# A minibinder against TsaE, mutation by mutation

The starting design is a 71-residue minibinder that lays one strand and one helix against its target, the tRNA threonylcarbamoyladenosine biosynthesis protein TsaE from Gammaproteobacteria.

Target sequence: MKIENELEMLQAGAVFAKGLRPGLLIFLIGDLGAGKTTFVRGVLRALGHVGAVKSPTYNIVEPYELDNQLFYHFDLYRVSDAEELEYMGIRDYLRTDTISFVEWPDKGEGILPVADVVINFTINGTKRVLEMVAK

Starting design: GELRVILEIDGGKIIASASSSGKKITPSKYPVLGVDKLLQAAQYARENNLSEEEREKLFEKAVEELAKLAQ

Predicted starting complex, target first:
Amino acid sequence: MKIENELEMLQAGAVFAKGLRPGLLIFLIGDLGAGKTTFVRGVLRALGHVGAVKSPTYNIVEPYELDNQLFYHFDLYRVSDAEELEYMGIRDYLRTDTISFVEWPDKGEGILPVADVVINFTINGTKRVLEMVAK
Amino acid sequence: GELRVILEIDGGKIIASASSSGKKITPSKYPVLGVDKLLQAAQYARENNLSEEEREKLFEKAVEELAKLAQ
Repeated sequence: MKIENELEMLQAGAVFAKGLRPGLLIFLIGDLGAGKTTFVRGVLRALGHVGAVKSPTYNIVEPYELDNQLFYHFDLYRVSDAEELEYMGIRDYLRTDTISFVEWPDKGEGILPVADVVINFTINGTKRVLEMVAK
Repeated sequence: GELRVILEIDGGKIIASASSSGKKITPSKYPVLGVDKLLQAAQYARENNLSEEEREKLFEKAVEELAKLAQ
């Protein structure tokens, strides 16, 4: 019964992909199962990615290179201390020539810079709602 | 004020709306235009180190521009 919601979320990602440009930092906020990773998959597929797109919960970051554009997909769910991000050199990933999506960004509070856009994923009855806020 | 684009996803349909400082539009089939303007405005504000007041004016102008395009 969630197959239709998955397709629609992939399509929302495809819509978002059309506006992407180098240097963007996007925070994805929502509960487990709210569609954050499916949204990122939709973005990457729309830009030509072939293959799996899974949240990098254990590895924290997964890179994708599509037509000379470097993307990073972060999942901070398992981060217990934001200073872990300092140790991994997260600022070196967040450059003017990269595009980054960050799941669970509150885990990086105090270390992460201000995102360009925050997307809040919620479910309202049968609807999924993506609220995109420019910062 | 904040510039917001809301995508509502229901039954195979995506409906977009955009707002800033109480001004709101509901683009009929233009989720791409709303998202593009959002990302353009956000990046412009950061690249130009806009103050809070300058950002607010930029975002209000973005909604006004979307309103004209939606006509």

The binder's first strand pairs with a target strand, with backbone hydrogen bonds from Leu3, Val5, Leu7 and Ile9 to target Ala134, Met132, Leu130 and Arg128. Its first helix sets Val35, Leu38 and Leu39 on a hydrophobic patch that includes target Phe16, Leu20, Val117 and Met132. Nearby, binder Asp36 and Arg46 form salt bridges with target Arg21 and Asp116, respectively.

All structures and effects here are computed rather than measured, by predicting each complex and comparing the interfaces. Each candidate is judged against its parent, the best design so far.

## 1. Q43N and R46H

Together, Q43N and R46H in the first helix greatly reduce predicted binding. The shorter Asn43 still touches target Arg21, but hydrogen-bonds to the target backbone at Gly19 instead of Pro22. His46 rests against Arg21 too, giving up arginine's salt bridge to target Asp116 and hydrogen bond to target Gly23. These losses may matter, but neither mutation can be blamed alone.

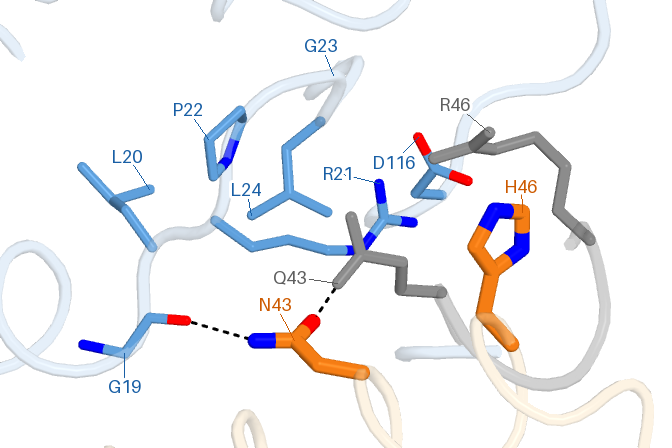
Q43N and R46H near target Arg21, Pro22 and Asp116, with old side chains in gray, new ones in orange and target residues in blue. Dashes in these pictures mark polar contacts in a single prediction; the text goes by what most predictions agree on, which may be fewer bonds.

## 2. I9E and L38M

This candidate pairs I9E in the first strand with L38M in the first helix, and predicted binding is sharply reduced. Binder Glu9 keeps the strand pairing, but loses contact with target Met9 and brings a negative charge close to target Glu8. Binder Met38 lacks leucine's contact with target Ala134. Charge repulsion and poorer packing are both plausible causes.

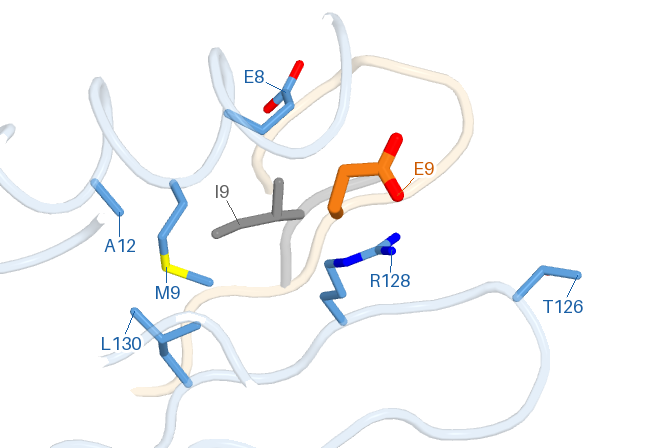
I9E among target Glu8, Met9, Ala12 and Arg128.

## 3. V5W and L39M

With V5W in the strand and L39M in the helix, predicted binding is much reduced. Binder Trp5 adds packing against target Met132. Binder Met39 keeps target Phe16 and Gly19 but loses Leu20, Leu24 and Val117. Branched leucine may fill this patch better than linear methionine, although the bulky tryptophan could also be responsible.

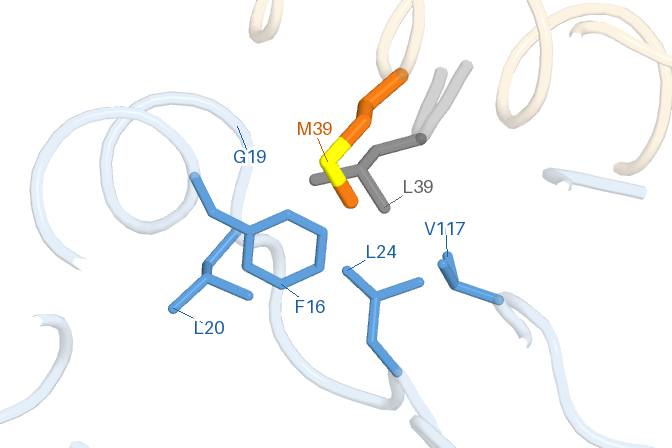
L39M with target Phe16, Gly19, Leu20, Leu24 and Val117.

## 4. Q43A

Q43A leaves predicted binding essentially unchanged. Alanine still touches target Arg21 but cannot make glutamine's hydrogen bond to the backbone of target Pro22, so that bond appears dispensable. The starting design remains the parent.

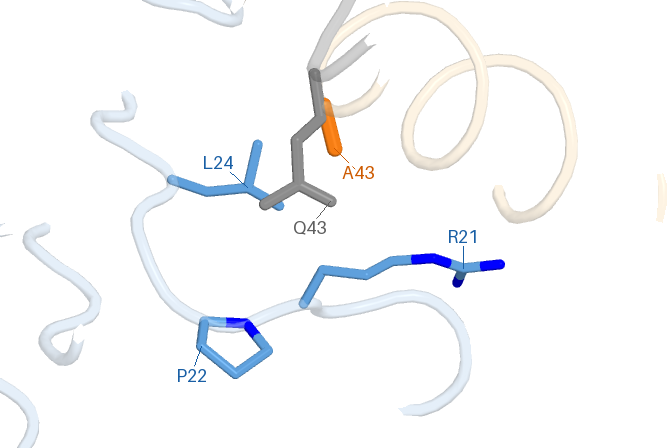
Q43A beside target Arg21, Pro22 and Leu24.

## 5. I9L and D10E

At the end of the first strand, I9L and D10E improve predicted binding. Binder Leu9 keeps isoleucine's backbone hydrogen bond and its contacts with target Glu8 and Met9, and now also fits against target Ala12, Arg128 and Leu130. Binder Glu10, like the aspartate, hydrogen-bonds to target Thr126 and lies against Lys127. The binder's own Glu8 gains a salt bridge to that lysine.

Leucine branches farther from the backbone than isoleucine, which may let it fill this site more fully, but the mutations are not tested separately. Both are carried forward in the new parent.

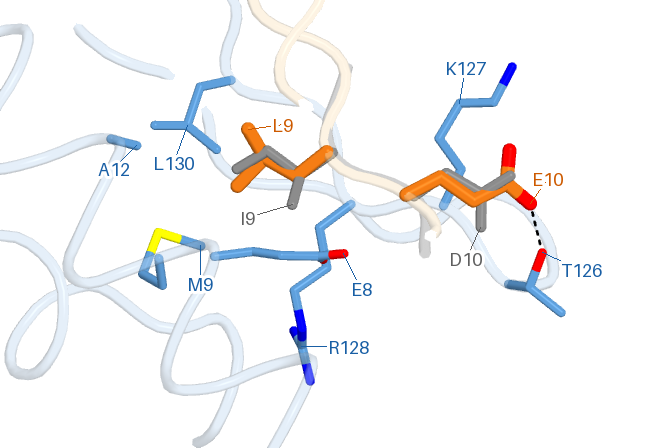
I9L and D10E with target Ala12, Thr126, Lys127, Arg128 and Leu130.

## 6. L39V and R46E

Predicted binding is greatly reduced when the helix takes L39V and R46E. The binder cannot be placed reliably on the target, so there are no new contacts to interpret. On chemical grounds, valine may be too short for the patch that binder Leu39 fills, while glutamate reverses the charge facing target Asp116.

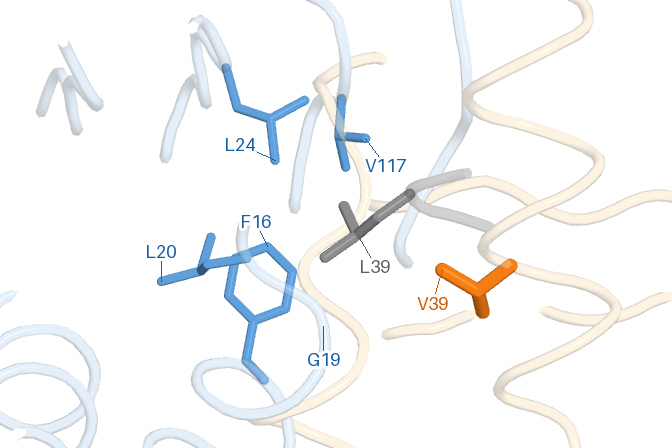
L39V, with the candidate laid onto the parent's pose, near target Phe16, Leu20, Leu24 and Val117.

## 7. E10L

E10L alone strongly reduces predicted binding. Leucine stays against target Lys127, but the hydrogen bond to target Thr126 is gone and its backbone now bonds to target Glu8. Binder Leu9 and Ile14 both lose contact with target Ala12, suggesting that the cost involves a shift of this whole end of the binder.

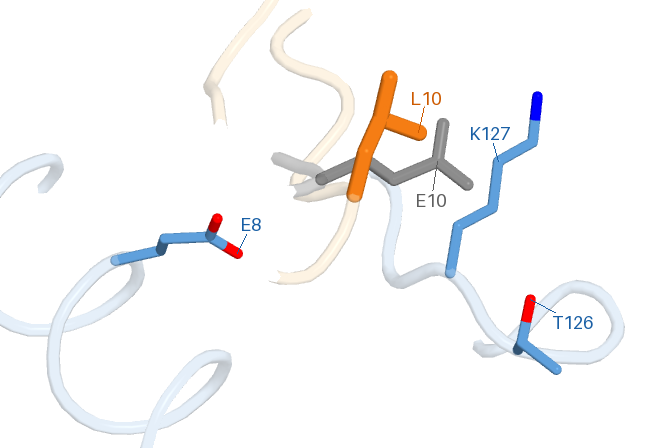
E10L beside target Glu8, Thr126 and Lys127.

## 8. A42V

The helix mutation A42V reduces predicted binding by a wide margin. Valine keeps alanine's contact with target Ala134 but not with Asp116, and binder Leu39 comes away from target Leu20, Leu24 and Val117. The larger, branched side chain probably props the helix off the hydrophobic patch.

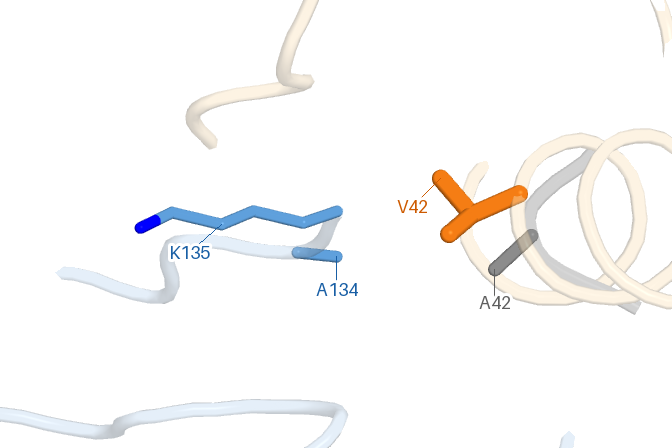
A42V, with the parent laid onto the new pose, near target Ala134 and Lys135.

## 9. V5L and E10Y

With the strand mutations V5L and E10Y, predicted binding is about the same. Binder Leu5 keeps its backbone bond to target Met132 and adds packing there. Binder Tyr10 loses the hydrogen bond to target Thr126 but lies against both Thr126 and Lys127. The added packing at either position may offset the lost bond. Neither mutation is kept.

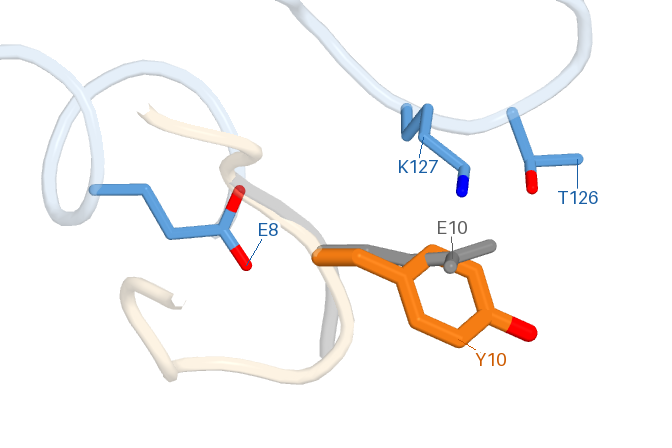
E10Y with target Glu8, Thr126 and Lys127.

## 10. Q40D

Q40D makes no appreciable difference to predicted binding. The parent's Gln40, in the first helix, only grazes target Arg21, whereas aspartate forms a salt bridge with it. Binder Asp36 already pairs with that arginine, which may be why another acid adds little. The parent keeps Gln40.

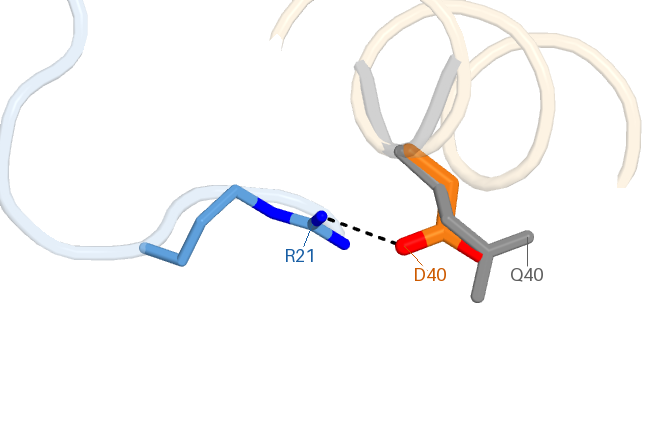
Q40D next to target Arg21.

## 11. V32I and F59H

V32I in the first helix and F59H in the second leave predicted binding effectively unchanged. Binder Ile32 covers target Val15 and Lys18 as valine does, and binder His59 takes over phenylalanine's contact with target Ala134. Each replacement seems similar enough in shape to do the same job, and neither is carried forward.

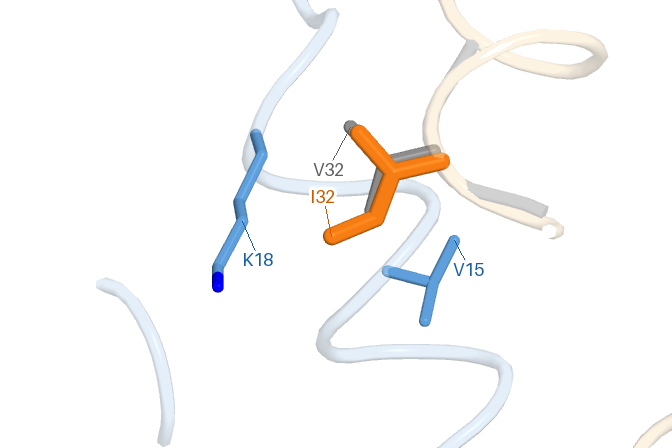
V32I beside target Val15 and Lys18.

## 12. E10Y and Q40I

When E10Y is combined with Q40I, predicted binding is greatly reduced. Binder Tyr10 keeps target Lys127, loses the bond to Thr126 and makes a backbone hydrogen bond to target Glu8. Binder Ile40 only brushes target Gly19, where glutamine grazes Arg21.

As in candidate 7, binder Leu9 and Ile14 leave target Ala12, so the same shift may be at work. Tyr10 is tolerated in candidate 9, which suggests that its effect depends on the accompanying mutation, or that Ile40 is itself costly.

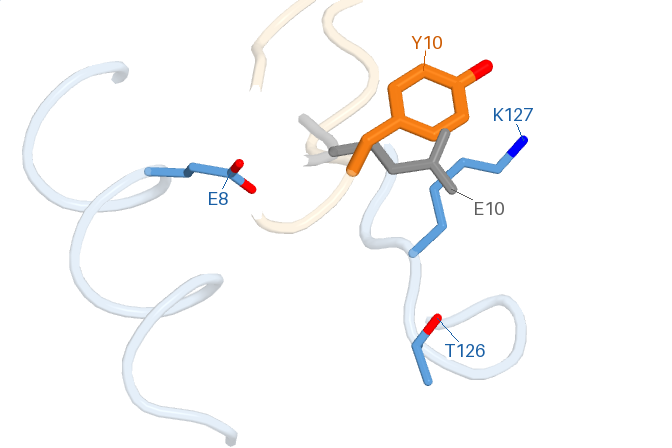
E10Y near target Glu8, Thr126 and Lys127.

## 13. L38F

L38F in the first helix leaves predicted binding much reduced. Phenylalanine keeps leucine's contacts with target Val117, Met132 and Ala134 and adds Val133. However, binder Leu39 loses target Val117, and binder Ala42 loses target Asp116. The ring may be too large to let its neighbours settle.

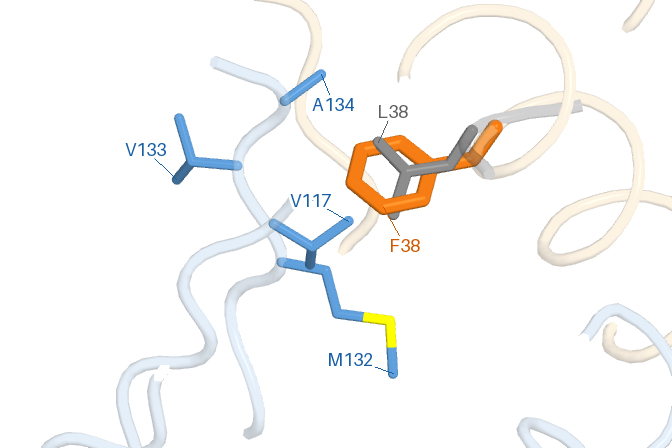
L38F among target Val117, Met132, Val133 and Ala134.

## 14. G34F

Predicted binding is improved by G34F. Neither glycine nor phenylalanine makes a consistent contact with the target from this position in the first helix, so the contacts do not explain the gain. Replacing a flexible glycine might steady the helix or improve the binder's internal packing. This candidate becomes the parent.

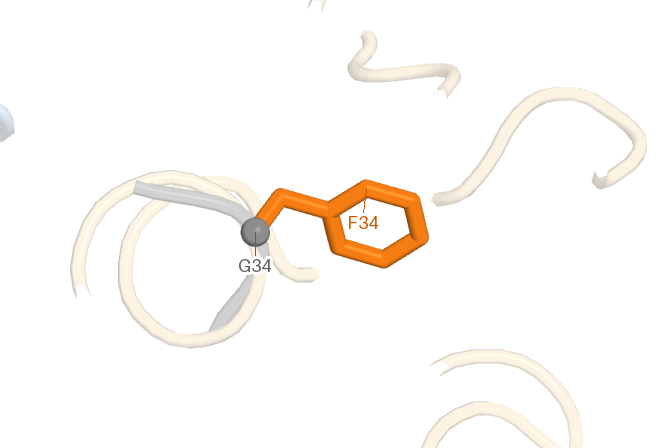
G34F, with no target residue close enough to be drawn.

## 15. I6T

After the strand mutation I6T, predicted binding is practically unchanged. Binder Ile6 rests on target Glu131, while the smaller, polar threonine only skims target Val129, Leu130 and Glu131. That packing seems to matter little, and both side chains are beta-branched and suit a strand. The mutation is not kept.

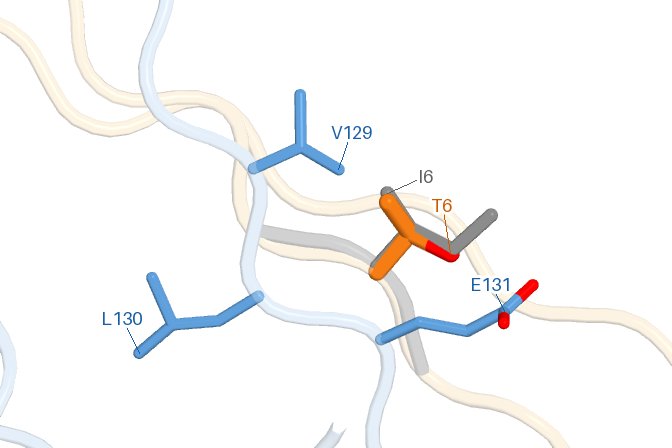
I6T alongside target Val129, Leu130 and Glu131.

## 16. Q43W and R46E

Q43W with R46E leaves predicted binding roughly unchanged. Binder Trp43 preserves glutamine's contact with target Arg21 and a hydrogen bond to the backbone of Pro22. Binder Glu46 loses arginine's bonds to target Gly23 and Asp116 and puts a like charge near the aspartate.

Either Arg46 matters less than its contacts suggest, or tryptophan compensates. This hints that L39V contributes to the loss in candidate 6, although the parents differ. The parent is retained.

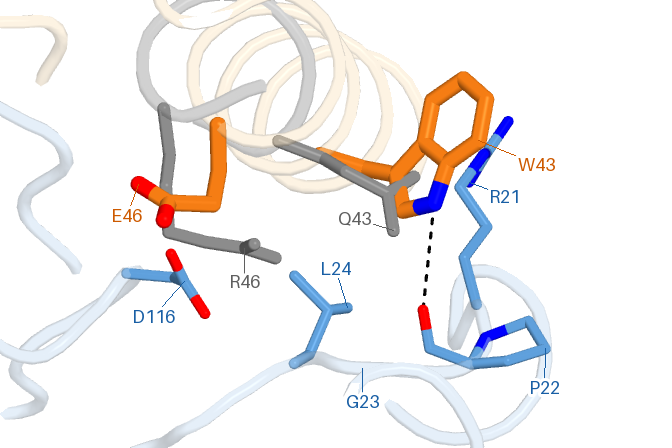
Q43W and R46E near target Arg21, Pro22, Gly23 and Asp116.

## The resulting design

The best design is candidate 14, which carries I9L, D10E and G34F. Its predicted binding is improved over the start, and its interface is modelled with confidence.

Final sequence: GELRVILELEGGKIIASASSSGKKITPSKYPVLFVDKLLQAAQYARENNLSEEEREKLFEKAVEELAKLAQ

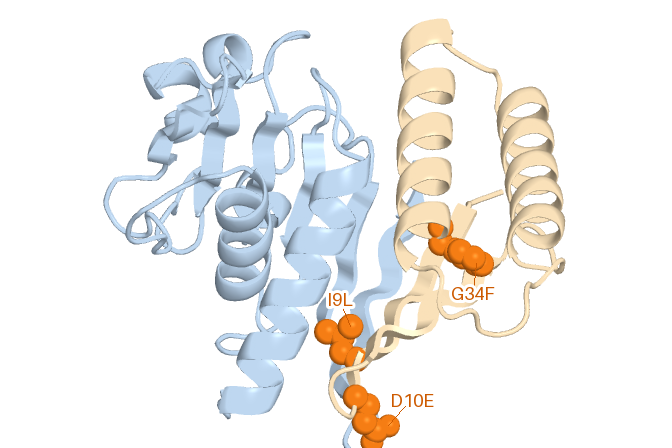
The whole final complex, with the target in pale blue, the binder in pale orange and the I9L, D10E and G34F side chains as orange spheres.

## What TsaE wants from a binder

The predictions favor a strand that pairs with the target backbone from Arg128 to Ala134. At its end they prefer binder Leu9, packed toward target Ala12 and Leu130, together with Glu10, hydrogen-bonded to target Thr126. Leucine at binder position 10 is best avoided, and an acid at position 9 is suspect. Every candidate in which binder Ile14 leaves target Ala12 has much lower predicted binding.

On the binder's first helix, the predictions favor leucines at 38 and 39 over the hydrophobic patch and a small alanine at 42. Extra bulk from Phe38 or Val42 is costly. Met38, Met39 and Val39 also appear only in poorly faring candidates, though always with a second mutation. Away from the target, phenylalanine is preferred to glycine at binder position 34.

Binder positions 6, 32, 40, 43 and 59 each accept at least one substitution, and an added salt bridge to target Arg21 brings no clear gain. Overall, the predictions favor well-fitted nonpolar side chains at binder positions 9, 38, 39 and 42, without bulk that displaces their neighbours.